Interviewer: The target is Azurin-2 from Alcaligenes xylosoxydans xylosoxydans: AQCEATVESNDAMQYNVKEIVVDKSCKQFTMHLKHVGKMAKVAMGHNLVLTKDADKQAVATDGMGAGLAQDYVKAGDTRVIAHTKVIGGGESDSVTFDVSKIAAGENYAYFCSFPGHWAMMKGTLKLGS

The starting antibody Fv, its heavy (HC) and light (LC) chains each numbered sequentially, is: VH: EVQLVESGGGLVQPGGSLRLSCAASGFDLNIWAMNWVRQAPGKGLEWVGQITFFLDKVTTHYAESVKGRFTISRDDSKNSLYLQMNSLKTEDTAVYYCARSISPLGFGLAYWGQGTTVTVSS VL: DIVMTQTPLSLSVTPGQPASISCKSSQSLVYIEGYQLLNWVLQKPGQSPQRLIYEVSIRASGVPDRFSGSGSGTDFTLKISRVEAEDVGVYYCMQSLKGYTFGQGTKLEIK

The two are predicted to dock like this:
Amino acid sequence: AQCEATVESNDAMQYNVKEIVVDKSCKQFTMHLKHVGKMAKVAMGHNLVLTKDADKQAVATDGMGAGLAQDYVKAGDTRVIAHTKVIGGGESDSVTFDVSKIAAGENYAYFCSFPGHWAMMKGTLKLGS
Amino acid sequence: EVQLVESGGGLVQPGGSLRLSCAASGFDLNIWAMNWVRQAPGKGLEWVGQITFFLDKVTTHYAESVKGRFTISRDDSKNSLYLQMNSLKTEDTAVYYCARSISPLGFGLAYWGQGTTVTVSS
Amino acid sequence: DIVMTQTPLSLSVTPGQPASISCKSSQSLVYIEGYQLLNWVLQKPGQSPQRLIYEVSIRASGVPDRFSGSGSGTDFTLKISRVEAEDVGVYYCMQSLKGYTFGQGTKLEIK
Repeated sequence: AQCEATVESNDAMQYNVKEIVVDKSCKQFTMHLKHVGKMAKVAMGHNLVLTKDADKQAVATDGMGAGLAQDYVKAGDTRVIAHTKVIGGGESDSVTFDVSKIAAGENYAYFCSFPGHWAMMKGTLKLGS
Repeated sequence: EVQLVESGGGLVQPGGSLRLSCAASGFDLNIWAMNWVRQAPGKGLEWVGQITFFLDKVTTHYAESVKGRFTISRDDSKNSLYLQMNSLKTEDTAVYYCARSISPLGFGLAYWGQGTTVTVSS
Repeated sequence: DIVMTQTPLSLSVTPGQPASISCKSSQSLVYIEGYQLLNWVLQKPGQSPQRLIYEVSIRASGVPDRFSGSGSGTDFTLKISRVEAEDVGVYYCMQSLKGYTFGQGTKLEIK
């Protein structure tokens, strides 16, 4: 269970964790998102979107235009390493990615791309030693 | 904690103008859809209008009773919401509340201020 | 405009007894994915309004479980299973689908 992490999200636009460290021995890594609130996804939906830190604002901005039906992620966005669906209160979703897609010494971010959320709902991800 | 504090109410003559302010704390006002709601003396609640930010655009929407006379704006640096009221009528006499929506996209009203009173009278 | 009609406009209730308020909309309040944009707001005497119930049936934080909301489409109900003295005030339903429109309000008093 060391090649996975669980992130909780809520109706206050918060994640419960600020950092994910991926063990370098992992070939794949799974991010689990739980929405522990009650609000529907149309009003307070959350996802996890993994990108390089430098790309997060541009990906979030482009994702707003993609709409809820596309999980607020632009289709075919090559800057996105992995993302979950947008989920509402009481729901969960998971995404698995190959650890070969991330590099030591590079800064990565996970964030919520739901409109207005990314500035408050973000964390860092790094490949560990 | 979320707080909304309205100010700027007072006595004004018909045809006059008044600007209401709403200072927000405990959240970034620019993220959330924000509303003005009023209540005439002895009457029920009436929504006045909303301001949102979506796709890098500020969008406003107003009740028909105030369109063309009232303007909602905000100042992100002061975390404040404003209601500019022009061409005031006696029927605009009310307590004015600012209120934060449930979501950045709107969908209802979650937090309310204490209100500020506007009286339009000769 | 979506018109919201509440009945009754006034209730006088003995403490411990139930109360029920009906709210009807002139149009369906169903939005995408079955989300329904009907809310209940309470204004206690001398206070500003406060959120009571959102999305038909979800109680806001701090609202006792004796309050419940139900309904769908155009017909909605707020129930208080056992009225207490602190429940006095005016209850409004509100739609948030197209602009916002409140019902006329229902004044709840203790008999």

Designer: Every structure and binding outcome here is a computed prediction, not a measurement.

Interviewer: What happens with HC F107Y + LC E55R + LC R59D?

Designer: It ranks worse, so the parent stays. In the parent, HC Phe107 in CDR-H3 rests against target Val42 and Ala43, LC Glu55 grazes target Ala40, and LC Arg59 has no stable contact. The added hydroxyl may suit that nonpolar patch poorly, but the variant cannot be placed reliably.

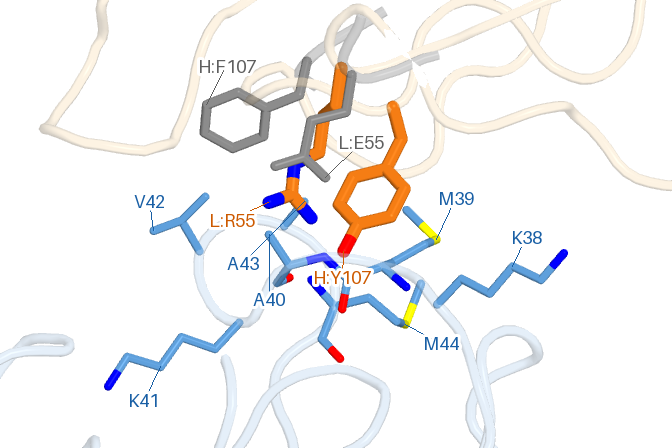
HC F107Y + LC E55R overlaid on the parent's pose near target Ala40, Val42 and Ala43, with old side chains gray, new ones orange and target residues blue. Each close-up shows one of several predicted models, with close polar atoms joined by dashes; only those that persist from model to model count as bonds in the text.

Interviewer: And HC S103M + LC E55Y?

Designer: Predicted binding is reduced. HC Ser103 in CDR-H3 sits against target Ala43 and hydrogen-bonds to its backbone, which a methionine side chain cannot do. Tyrosine also adds bulk beside target Ala40. Without a trustworthy pose, either could be responsible.

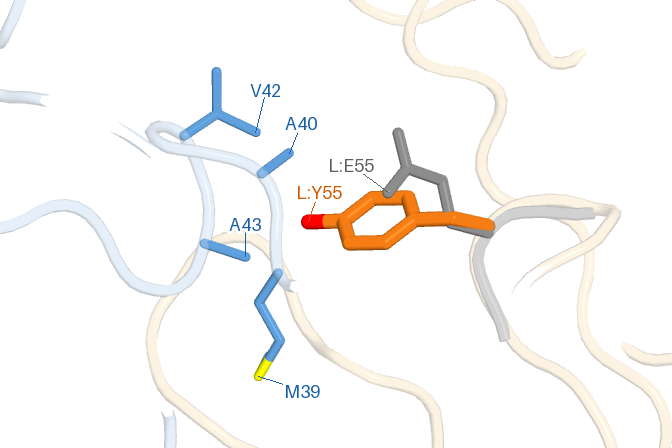
LC E55Y overlaid on the parent's pose near target Met39 and Ala40.

Interviewer: How does HC P104G + LC I58V fare?

Designer: It ranks far worse. HC Pro104 lightly touches target Met13, Pro115 and His117, while LC Ile58 in CDR-L2 leans on target Lys38. Glycine may loosen CDR-H3, and valine has less reach, though the variant's placement is uncertain.

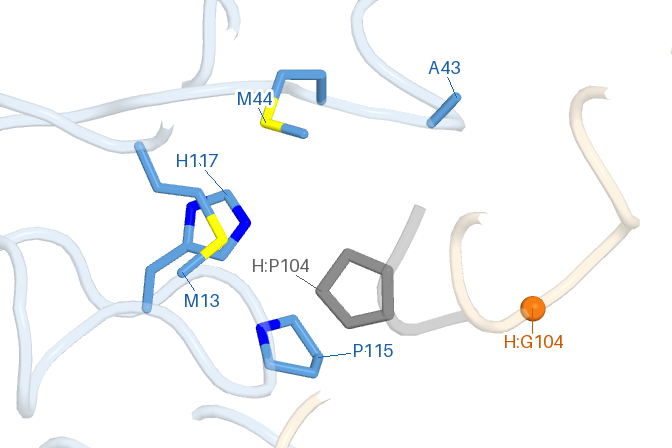
HC P104G overlaid on the parent's pose near target Met13, Pro115 and His117.

Interviewer: What about HC D56S + HC I102M + LC E55D?

Designer: That is a predicted gain, and it becomes the parent. HC Met102 keeps isoleucine's contact with target Met39, HC Ser56 gives up a faint touch on target Thr61, and LC Asp55 still grazes target Ala40. Elsewhere, HC Pro104 settles against target His117 and HC Ile31 leaves target Gly116. Flexible methionine may help CDR-H3 seat itself, but the mutations share the credit.

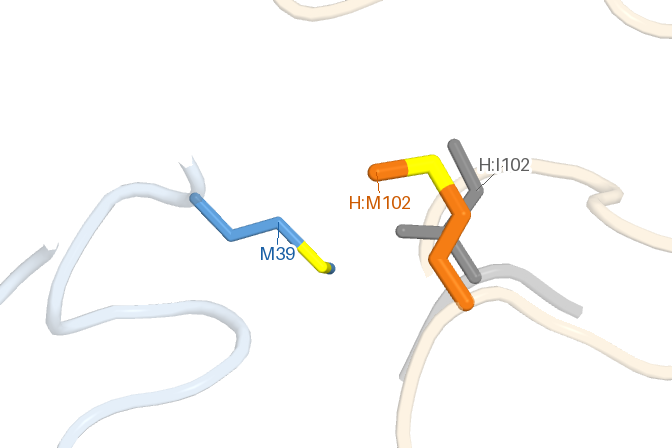
HC I102M beside target Met39.

Interviewer: What does HC S103D + HC L105R do?

Designer: Predicted binding is sharply reduced. The parent's HC Leu105 covers target Phe114 and Pro115, and HC Ser103 bonds to the backbone of target Ala43. No dependable pose emerges, but burying charges on this largely nonpolar surface is probably costly.

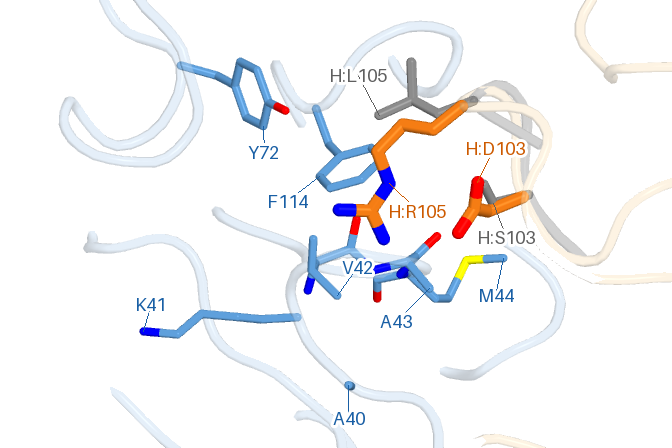
HC S103D + HC L105R overlaid on the parent's pose near target Ala43 and Phe114.

Interviewer: And the round with HC I31K + HC L105T + LC E33Y?

Designer: A large predicted loss. In the parent, HC Ile31 in CDR-H1 meets target Met13 and Met120, and LC Glu33 in CDR-L1 forms a salt bridge with target Lys41. Lysine brings charge to the methionines, threonine offers target Phe114 less nonpolar surface, and tyrosine cannot make the bridge. With the pose unresolved, all are suspects.

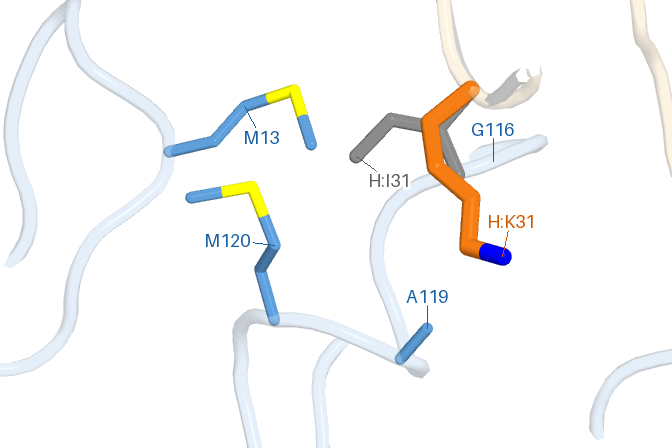
HC I31K overlaid on the parent's pose near target Met13 and Met120.

Interviewer: Where does HC W32V + LC Y35F rank?

Designer: Far worse than the parent. There, HC Trp32 lies against target Met13 and Met44, and LC Tyr35 spans target Ala40, Val42 and Ala43. Valine probably cannot fill the tryptophan's space, while phenylalanine drops only a hydroxyl. The variant has no reliable placement, and their effects cannot be separated.

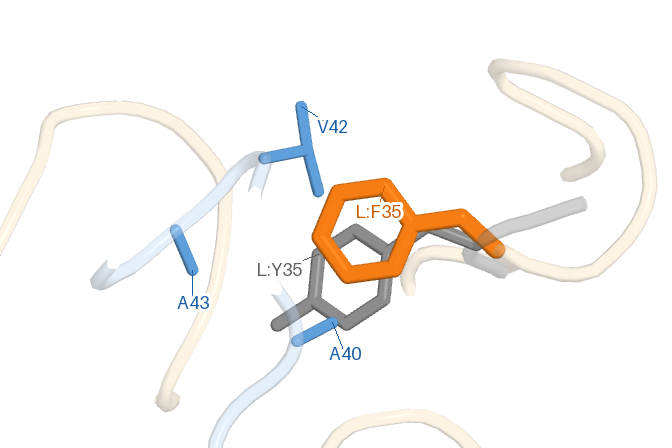
LC Y35F overlaid on the parent's pose near target Ala40, Val42 and Ala43.

Interviewer: What comes of HC S103K + HC F107Y?

Designer: Predicted binding is greatly reduced. Both parent residues press against target Ala43, with HC Phe107 also reaching target Val42. A long charged chain and an extra hydroxyl may crowd this spot, although there is no convincing pose to check.

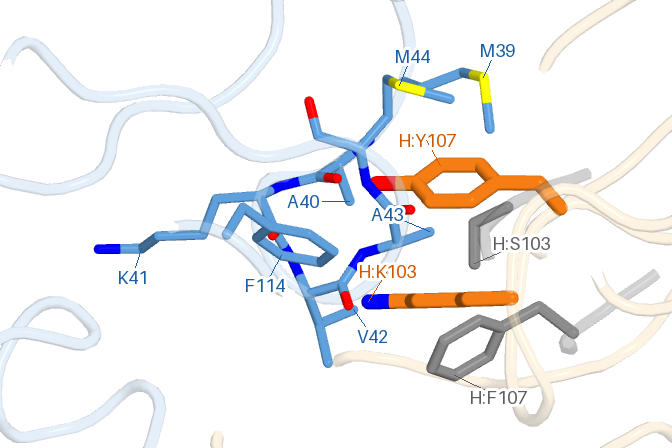
HC S103K + HC F107Y overlaid on the parent's pose near target Val42 and Ala43.

Interviewer: How about HC F54A + HC F107R?

Designer: It ranks far worse. Alanine removes the CDR-H2 ring that rests on target Pro115, and arginine puts charge where HC Phe107 meets target Val42 and Ala43. Lost nonpolar packing is a plausible cause, though the binding geometry is uncertain.

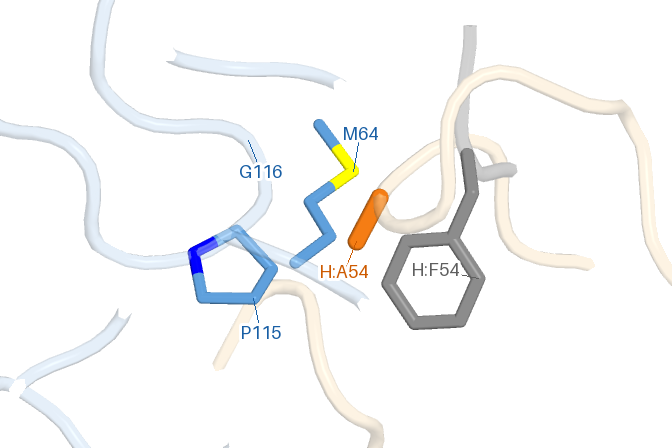
HC F54A near target Met64, Pro115 and Gly116.

Interviewer: And HC F54V + LC E33D?

Designer: Predicted binding is improved, making this the parent. HC Val54 still contacts target Pro115, and LC Asp33 keeps the salt bridge to target Lys41 without glutamate's packing. HC Leu55 picks up target Ala60, while HC Ser103 loses its hydrogen bond and HC Phe107 leaves target Val42. Smaller residues of similar chemistry seem sufficient, but these mixed changes do not clearly explain the gain.

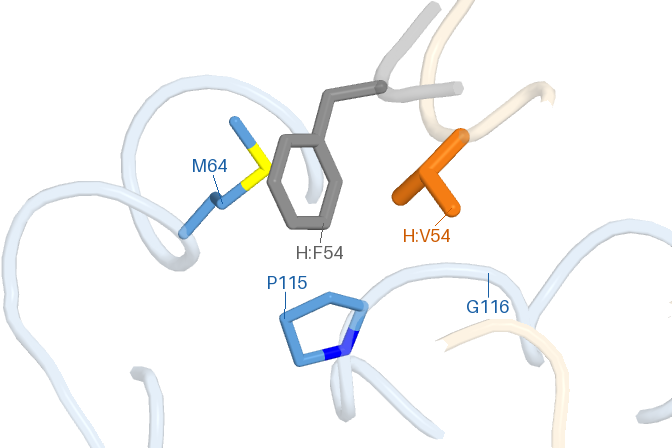
HC F54V near target Met64, Pro115 and Gly116.

Interviewer: What happens with HC W32E + HC S103Y?

Designer: The predicted loss is large. In this parent, HC Trp32 covers target Ala12 and Met13, and HC Ser103 only brushes target Ala43 and Met44. Glutamate trades a broad ring for a charge, and tyrosine may be too big for serine's place. The variant finds no clear pose.

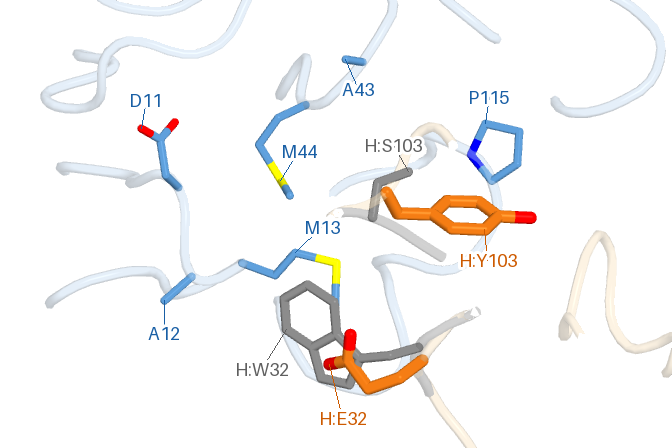
HC W32E + HC S103Y overlaid on the parent's pose near target Ala12, Met13 and Ala43.

Interviewer: How does LC I32R + LC Q36N fare?

Designer: It ranks better and is carried forward. LC Arg32 in CDR-L1 retains isoleucine's contact with target Val42 and also reaches target Leu68, perhaps using its long hydrocarbon stem. LC residue 36 has no lasting contact before or after, and HC Leu55 leaves target Ala60. The extra reach may help, but an indirect effect of asparagine is possible.

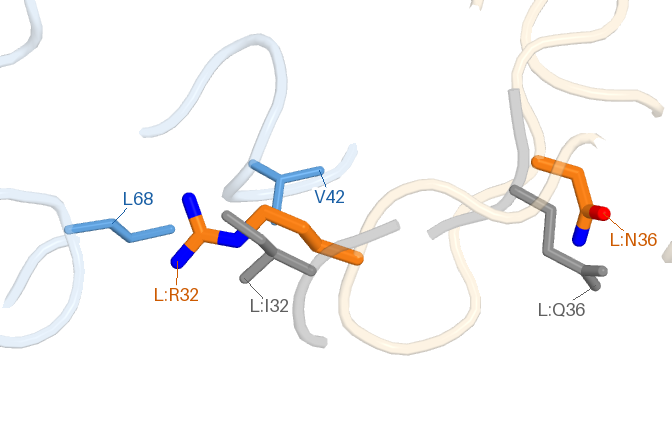
LC I32R + LC Q36N with target Val42 and Leu68.

Interviewer: What about LC Y31F + LC Y35I?

Designer: Predicted binding is much reduced. LC Phe31 touches target Val42 as tyrosine does. LC Ile35 holds target Ala40 and Val42 but loses Ala43. That suggests the ring's breadth matters, though either missing hydroxyl could contribute.

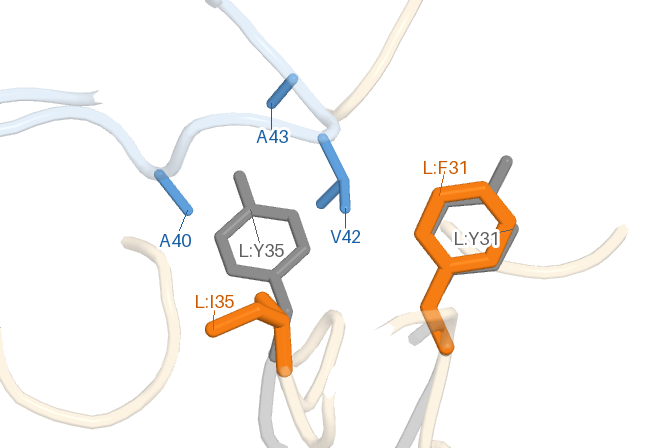
LC Y31F + LC Y35I near target Ala40, Val42 and Ala43.

Interviewer: And HC M102Y + HC L105W?

Designer: A large predicted loss. HC Tyr102 still meets target Met39, but HC Trp105 keeps only target Pro115, losing Phe114. The pose shifts: HC Trp32 parts from target Met120, and HC Pro104 from target Gly116 and His117. The larger rings probably push CDR-H3 out of its seat.

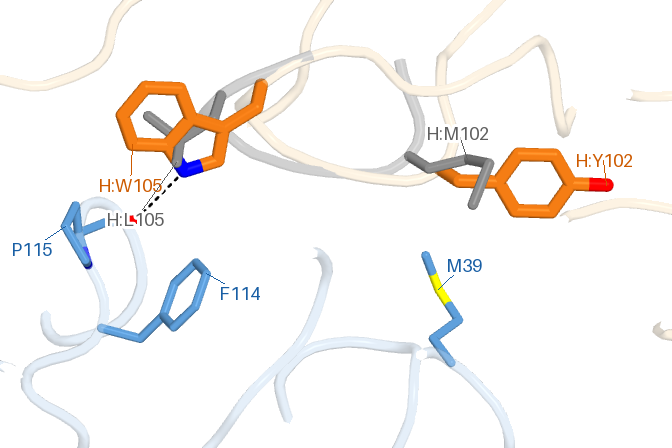
HC M102Y + HC L105W near target Met39, Phe114 and Pro115.

Interviewer: What does HC W32V + HC L105Y do?

Designer: It ranks far worse. The parent's HC Trp32 lies on target Met13 and Met120, and HC Leu105 on target Phe114 and Pro115. Valine may leave a gap while tyrosine overfills, but no credible pose confirms it.

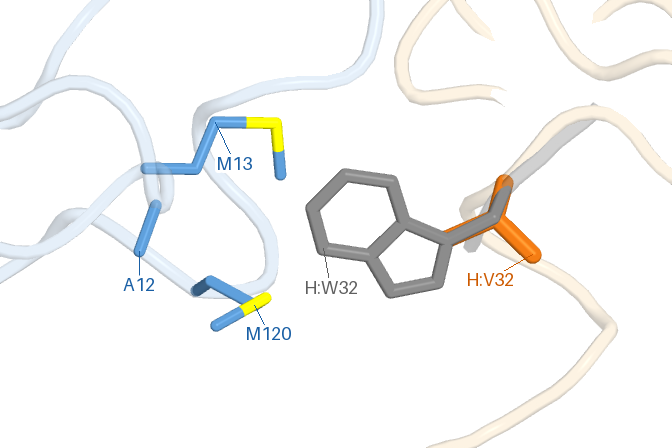
HC W32V overlaid on the parent's pose near target Ala12, Met13 and Met120.

Interviewer: Which design comes out best overall?

Designer: The one carrying HC F54V + HC D56S + HC I102M + LC I32R + LC E33D + LC Q36N + LC E55D. It ranks far better than the start, with moderate confidence in its predicted interface.

Its sequence is: VH: EVQLVESGGGLVQPGGSLRLSCAASGFDLNIWAMNWVRQAPGKGLEWVGQITFVLSKVTTHYAESVKGRFTISRDDSKNSLYLQMNSLKTEDTAVYYCARSMSPLGFGLAYWGQGTTVTVSS VL: DIVMTQTPLSLSVTPGQPASISCKSSQSLVYRDGYNLLNWVLQKPGQSPQRLIYDVSIRASGVPDRFSGSGSGTDFTLKISRVEAEDVGVYYCMQSLKGYTFGQGTKLEIK

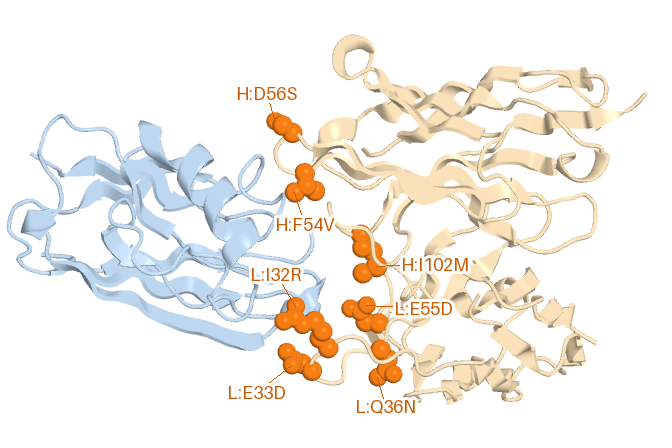
The final complex, target pale blue and binder pale orange, with side chains that differ from the start as orange spheres.

Interviewer: So what does this target want from a binder?

Designer: The predictions favor closely fitted nonpolar contacts. CDR-H3 supplies HC Met102 for target Met39, HC Pro104 for target Met13, Gly116 and His117, HC Leu105 for target Phe114 and Pro115, and HC Phe107 for target Ala43, with HC Ser103 staying small. HC Ile31, Trp32 and Leu55 cover target methionines, and HC Val54 suffices at target Pro115.

Around target Val42, they favor LC Tyr31 and Tyr35 and the long LC Arg32, with LC Ile58 farther along on target Lys38. Acidic residues at LC 33 and 55 persist through every predicted gain, although the final model shows LC Asp33 against target Val42, leaving its salt bridge in doubt.

They disfavor bulk or charge at HC 103, charged, smaller or aromatic replacements for HC Leu105, added polarity at HC 107, and losing the rings of HC Trp32, HC Pro104 or LC Tyr35. Every round combines mutations, so these preferences for individual positions remain inferences.